User: The target is the transcription termination/antitermination protein NusG.

Target sequence: MTAQSIDNILSSSEKNVKQWYVVHTASGAEKRIKEDMLRKIAKQNMTHFFEDILIPVFGVSEVKRGKNVKVEKKLMPSYILIKMNMTDKSWHLVKNISGVTGFLGSKTTPKALTESEIQNIFNNLEAEAKEAKNSKLYEVGEIVTVTDGPFETFMGTVEEIDQEKNRLKVSVAIFGKATPIELNFNQVKKND

Starting minibinder: SGEEEEEEESFTRENTRGALFLHKLGYDLSHIIDLYREMRNRQTSPLIRRAYSQVIRRLEEAQQ

Computed backbone of the complex, before any changes:
Amino acid sequence: MTAQSIDNILSSSEKNVKQWYVVHTASGAEKRIKEDMLRKIAKQNMTHFFEDILIPVFGVSEVKRGKNVKVEKKLMPSYILIKMNMTDKSWHLVKNISGVTGFLGSKTTPKALTESEIQNIFNNLEAEAKEAKNSKLYEVGEIVTVTDGPFETFMGTVEEIDQEKNRLKVSVAIFGKATPIELNFNQVKKND
Amino acid sequence: SGEEEEEEESFTRENTRGALFLHKLGYDLSHIIDLYREMRNRQTSPLIRRAYSQVIRRLEEAQQ
């Protein structure tokens, strides 16, 4: 038995546990499908085949009609990630959930995510969440201090925010007159 | 109808982006397209079927 054959046997034995799979679903139905799946897992006493069911989303706040509304944005709409032990029985449980088309992979064989692939997905979720948090850094009416440019050290009130261009319109008192100036997010800081 | 067009464009953009991301991870794009075709075939709403058709068209264009 070669060293590579021994490594393959040990690797196979260590991987005879739950792995992550991608399941394609009806877009917009991911939460209901997850709930249906959890209910069916419990009803069929199959909890030991499943470890986690993840809908890859991140939350943002949007302003609609002057109010903050929390909105979930999907990294991969129409997909659910499932950490599960793949057997004929567990495969059929998932496949038969209303709104599921199938597992990603080949036509008849699901493909498990490698650790690098699942890490890539999680890293993208974290990056999207960080960008969403940063884009809500400032609010209209907030007082900021200018940190760069000809008005450095001046304080002003945020009048407008362009989240996409990372720009602010700030009203600064210049010679006793409120004067709107345009600044980048990196040219101001919160007062304190 | 402006709201329907905006929702349809967002649906198409988001689903196309997600599918292409999975393709970069090594999933077969032809298989992904077949899954979208199957889901479209299950839909009865003409608006929803059209939205899936636009996703499928964008993914087919990406194959070339």

All structures and changes in binding discussed here are computed predictions, with no measurement to confirm them.

Which better describes the binder mutant with S30A and I32M: stronger than the starting sequence, or weaker?

Reply: A stronger binder, by prediction. Both replacements sit in helix 2. Position 30 has no lasting target contact either way, and M32 rests against target L104 as I32 does, while binder L35 loses touch with that leucine. These contacts do not explain the gain. Both replacements enter the parent sequence, on which further mutants build.

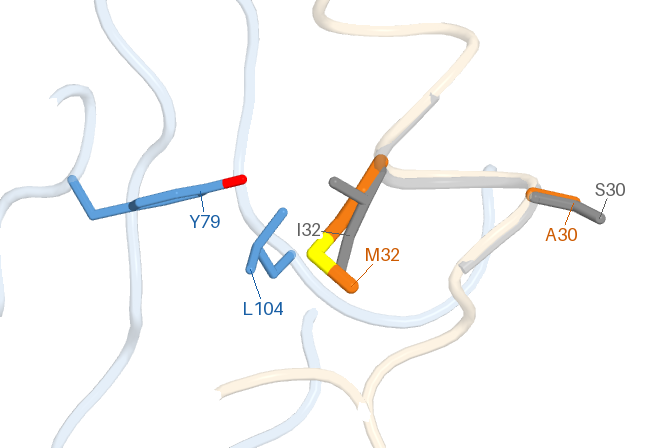
I32M and S30A with target Y79 and L104, showing old side chains in gray, new ones in orange and target residues in blue. Each close-up shows one of several predicted models, with close polar atoms joined by dashes; the text counts only contacts that most of the models share.

User: Do R13S and H31D reduce the binder's affinity?

Reply: Yes, they reduce the predicted affinity, so the parent sequence stays. Position 13, in helix 1, has no stable target partner before or after. In helix 2, H31 lies against target L104 and K107 and hydrogen-bonds to the target G105 backbone, whereas D31 only grazes that loop. Losing this hold may explain the decline.

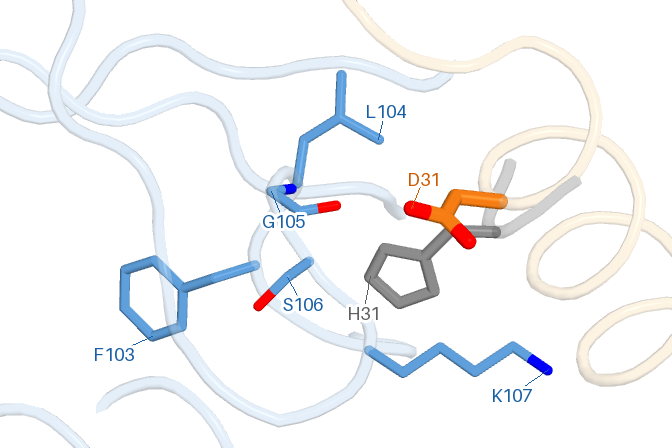
H31D with target F103, L104, G105, S106 and K107.

User: Are Y27W and L35S likely to harm binding?

Reply: Yes, they are predicted to be very harmful. In the binder's loop, W27 keeps tyrosine's packing against target V22, L104, G105, K111 and L113, but lacks its hydroxyl and loses the hydrogen bond to the K111 backbone. In helix 2, L35 touches target H24 and T101, while the small, polar serine reaches only H24. Either loss could matter, and a new salt bridge from binder E14 to target K73 does not compensate.

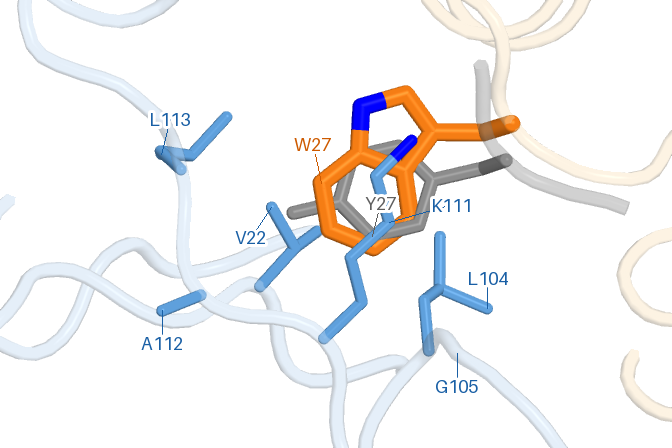
Y27W with target V22, L104, G105, K111 and L113.

User: Does the mutant with H31N and I48T bind more strongly than the parent sequence, or more weakly?

Reply: More weakly, in the model. N31 preserves the hydrogen bond to the target G105 backbone but gives up histidine's contact with target L104 and K107. Position 48, in helix 3, makes no persistent target contact, although threonine there might make the helix less stable. The two effects cannot be separated.

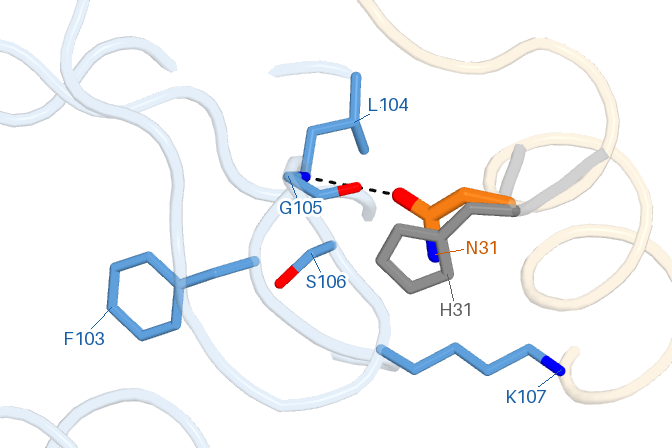
H31N with target L104, G105 and K107.

User: Do Y36P and M39Y lower affinity?

Reply: Yes, computed affinity falls sharply. Both are in helix 2. Y36 touches target H24, S78 and Y79, and proline keeps only H24. M39 touches target A26, G99 and T101, and tyrosine keeps only A26. Proline also lacks the backbone hydrogen that helices rely on, so distortion may contribute, which would fit the loss of binder H31's bond to target G105.

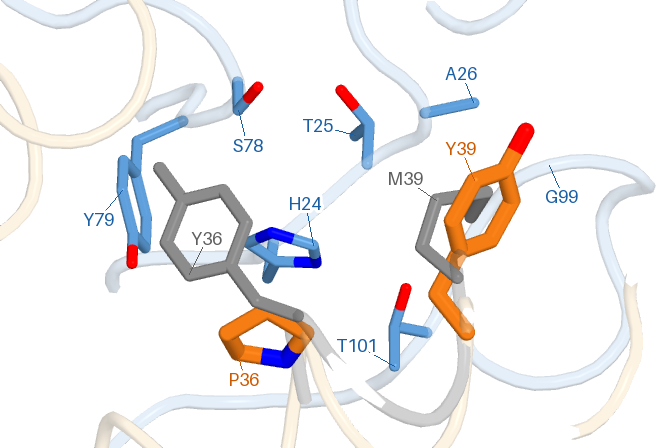
Y36P and M39Y with target H24, A26, S78, Y79, G99 and T101.

User: Is the pair E14I and N15Q likely to be harmful?

Reply: Yes, the expected harm is large. In helix 1, I14 meets target P77 just as glutamate does, and Q15 keeps asparagine's hydrogen bond to target S78 while adding one to target S27. However, binder Y52 loses its bond to the S27 backbone, and binder Y36 parts from S78. The longer glutamine may unsettle these neighbors, though I14 could share the blame.

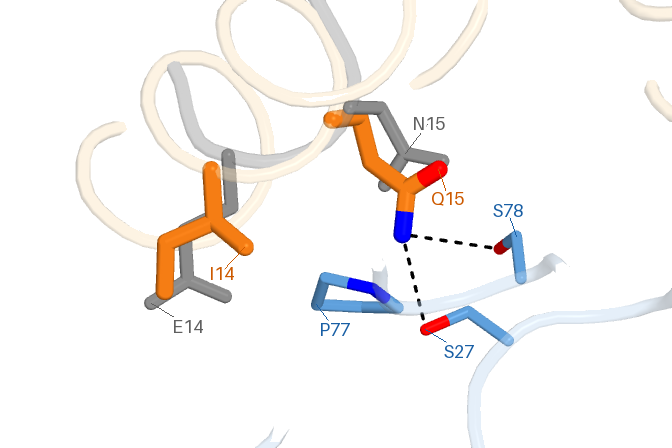
E14I and N15Q with target S27, P77 and S78.

User: Which describes the mutant with N15M and Y27W: a stronger binder or a weaker one?

Reply: A far weaker one, as modelled. M15 nestles against target S27, P77 and S78 but cannot reproduce asparagine's hydrogen bond to S78. W27 again keeps its packing partners and loses the bond to the target K111 backbone. Extra nonpolar surface appears to be a poor substitute for these polar links.

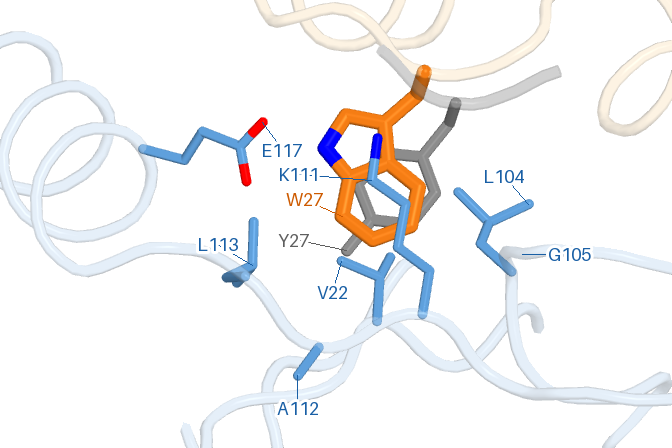
Y27W with target V22, L104, G105, K111, L113 and E117.

User: Do R17K and L35A reduce affinity for the target?

Reply: Yes, the predicted drop is steep. In helix 1, K17 maintains arginine's salt bridge with target E128. A35 still touches target H24 but falls short of target T101, which leucine reaches. Losing leucine's hydrophobic bulk is the likelier cause, though this mutant does not isolate it.

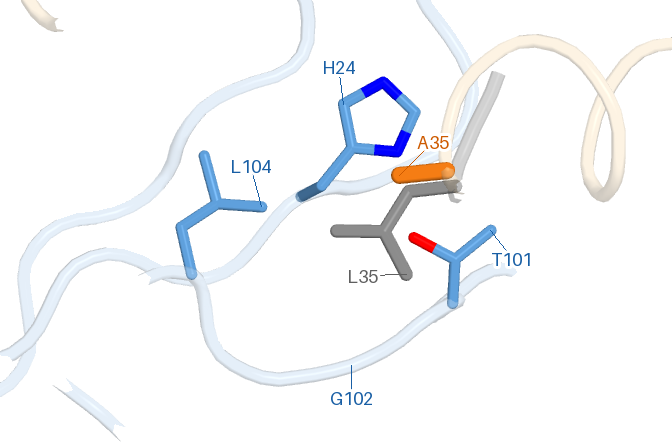
L35A with target H24, T101, G102 and L104.

User: Are N15F and L22F likely to hurt binding?

Reply: Yes, severely, according to the prediction. F15 trades the hydrogen bond to target S78 for contact with target S27 and P77. F22, also in helix 1, meets the same target residues as leucine: V22, M76, Y79 and L104. Along that helix, binder F11, F21 and L25 separate from target S27, N124 and I121 respectively, suggesting that the added rings keep it from seating well.

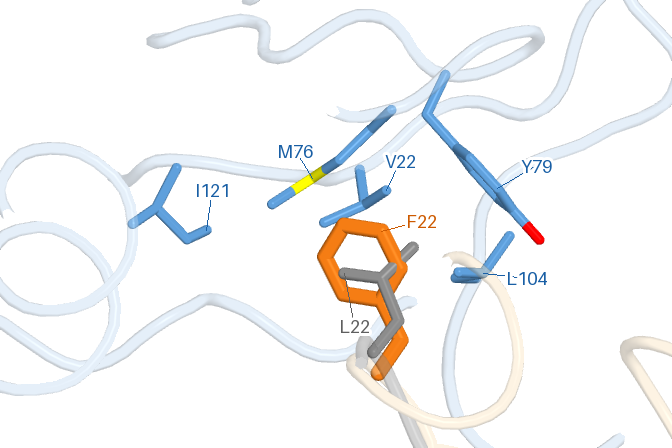
L22F with target V22, M76, Y79, L104 and I121.

User: Do L35V and E38Q make a stronger binder or a weaker one?

Reply: A much weaker one is predicted. In the parent sequence, both helix 2 residues lean on target T101, and L35 also meets target H24. The mutant cannot be placed reliably on the target, so its contacts are unknown. Valine is shorter than leucine and less suited to a helix, which might contribute.

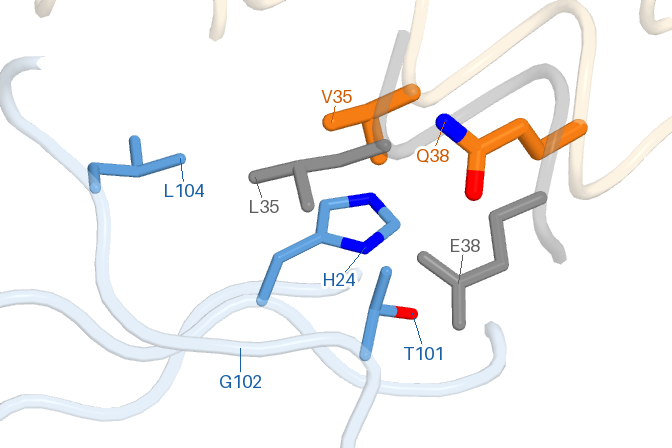
L35V and E38Q with target H24, T101, G102 and L104.

User: Does affinity fall with E14M and A19V?

Reply: Yes, modelled affinity falls a long way. M14 retains glutamate's contact with target P77. Also in helix 1, V19 presses on target Y79, which alanine only brushes, while binder Y36 loses contact with target S78. Crowding near Y79 or removal of the negative charge could matter, but the contacts do not account for so large a loss.

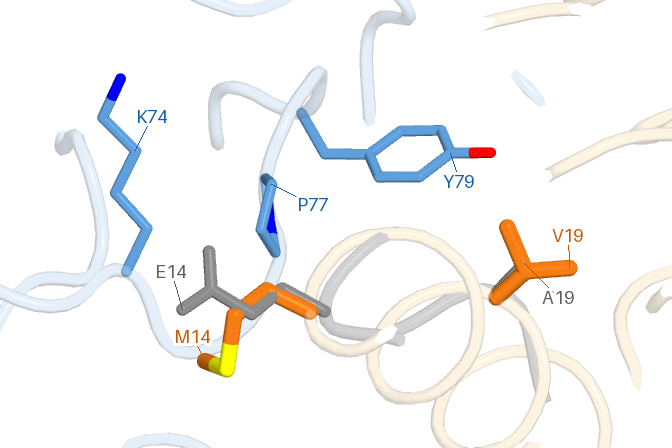
E14M and A19V with target K74, P77 and Y79.

User: Are E14F and Y27L likely to be harmful?

Reply: Yes, they are expected to weaken binding. Position 14 stays against target P77. L27 keeps tyrosine's contact with target L104 and K111, but loses target V22, G105 and L113 along with the hydrogen bond to the K111 backbone. Leucine probably fills this site less well, although F14 may also play a part.

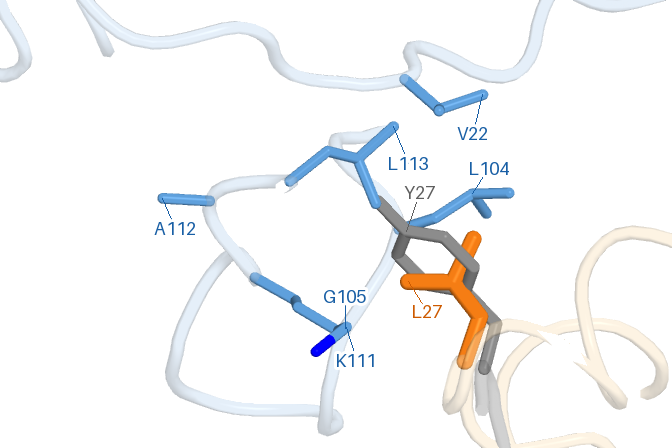
Y27L with target V22, L104, G105, K111 and L113.

User: Is the mutant with M32I and Y36Q stronger or weaker than the parent sequence?

Reply: Neither; it is predicted to bind about equally, and the parent sequence is kept. Position 32 returns to isoleucine and still meets target L104. Q36 only skims target H24 and Y79, where tyrosine lies against both and against target S78. This suggests that the aromatic ring at 36 is dispensable despite its contacts.

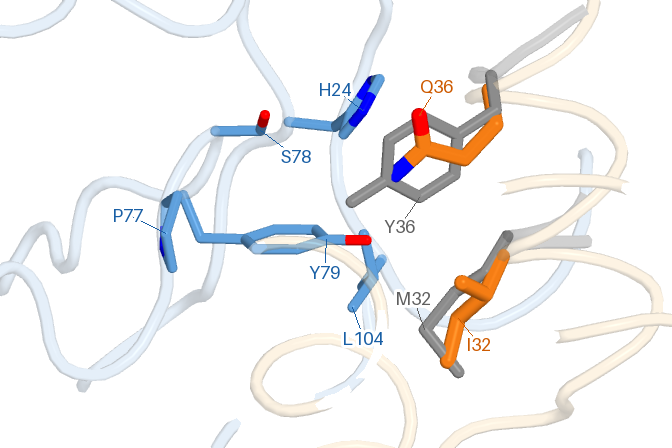
M32I and Y36Q with target H24, S78, Y79 and L104.

User: Do L25V and E38D reduce affinity?

Reply: No, they leave computed affinity about as it is, and neither is adopted. At the end of helix 1, V25 keeps leucine's contact with target E117 but loses target I121 and a backbone hydrogen bond to target K111. D38 touches target T101 as glutamate does. Both positions seem to tolerate a shorter side chain of similar chemistry.

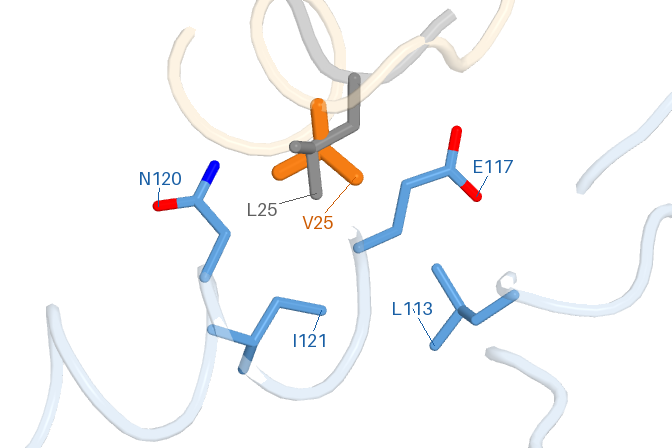
L25V with target L113, E117, N120 and I121.

User: Are H31N and Y36D likely to harm binding?

Reply: No, they are predicted to be beneficial, and both join the parent sequence. D36 exchanges tyrosine's packing against target H24, S78 and Y79 for a hydrogen bond to H24, a natural partner for a carboxylate. N31 keeps the bond to the target G105 backbone while shedding contact with target L104 and K107. Elsewhere, binder E14 leaves target P77 for a salt bridge with target K73. Since H31N fares worse alongside I48T, D36 is the more plausible source of the gain, though neither replacement appears alone.

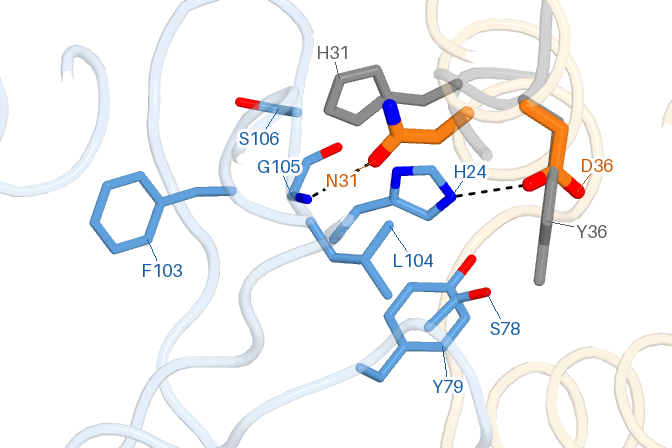
H31N and Y36D with target H24, S78, Y79, L104 and G105.

User: Compared with this new parent sequence, do E38M and Y52W give a stronger binder or a weaker one?

Reply: A far weaker one, by prediction, with no trustworthy bound arrangement. In the parent sequence, E38 touches target T101, and Y52, in helix 3, hydrogen-bonds to the target S27 backbone. Tryptophan is bulkier and has no hydroxyl, so it may break that link, but there are no reliable new contacts to support this.

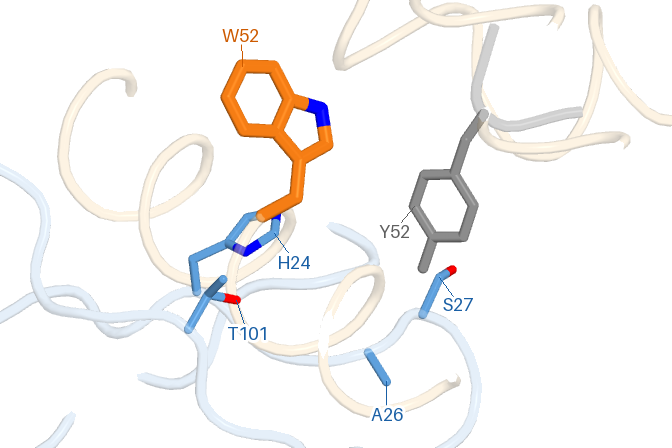
Y52W laid onto the parent sequence's pose, with target H24, A26, S27 and T101.

User: Do L25T and L35T lower the binder's affinity?

Reply: Yes, they greatly lower the expected affinity. T25 keeps target I121 but loses target N120, and T35 keeps target H24 and T101 but loses target L104. Threonine is shorter, more polar and less favorable in helices than leucine, so it probably covers both surfaces poorly. The result resembles the other mutants that shorten L35.

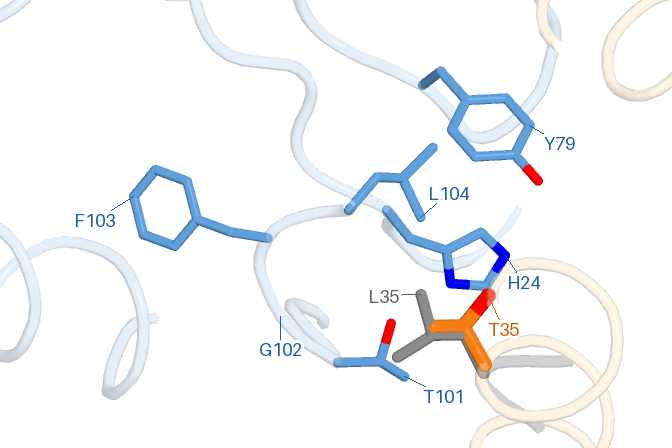
L35T with target H24, Y79, T101 and L104.

User: Are L35A and Y52R likely to be harmful?

Reply: Yes, the predicted damage is large. In the parent sequence, L35 spans target H24, T101 and L104, and Y52 bonds to the target S27 backbone. The mutant has no dependable placement from which to read contacts. Alanine presumably leaves a gap, and flexible arginine may not reproduce tyrosine's bond. Neither replacement is kept.

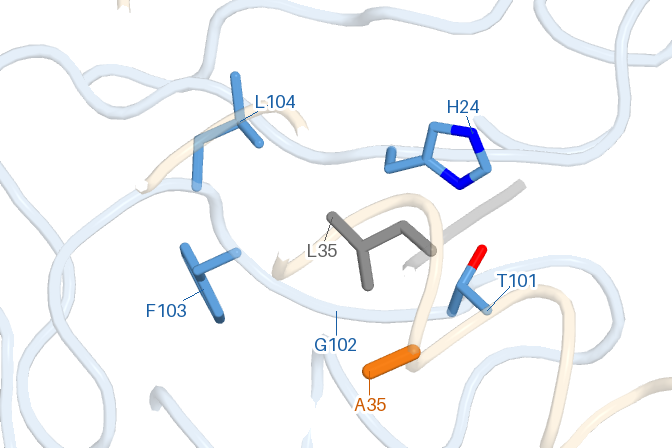
L35A laid onto the parent sequence's pose, with target H24, T101 and L104.

User: Which design is best overall?

Reply: The one carrying S30A, H31N, I32M and Y36D, which is predicted to bind far more strongly than the starting design, with a confidently modelled interface.

Its sequence: SGEEEEEEESFTRENTRGALFLHKLGYDLANMIDLDREMRNRQTSPLIRRAYSQVIRRLEEAQQ

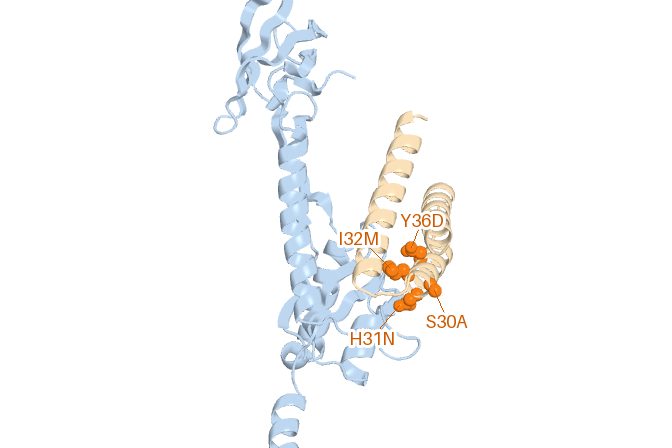
The whole final complex, with the target in pale blue, the binder in pale orange and side chains that differ from the start as orange spheres.

User: What does this target want from a binder?

Reply: The predictions favor a hydrophobic center edged with well-placed hydrogen bonds, although paired replacements make each position's role an inference. Binder F21, L22, L25 and M32 supply nonpolar side chains to cover target V22, M76, Y79, L104 and I121. Leucine is favored at 35, against target H24, T101 and L104, as every mutant that shortens it fares far worse.

Around that center, the predictions favor tyrosines at 27 and 52 to bond with the backbones of target K111 and S27, asparagine at 15 for target S78, and aspartate at 36 for target H24, paired with asparagine at 31 for the target G105 backbone. Binder E14 and R17 offer charges complementary to target K73 and E128, while positions 25 and 38 tolerate conservative shortening.

The predictions argue against larger residues at 15, giving up either tyrosine and putting proline in helix 2. Mutants with a nonpolar residue at 14, aspartate at 31, or added bulk at 19, 22 or 39 are also disfavored, though their accompanying replacements may be responsible.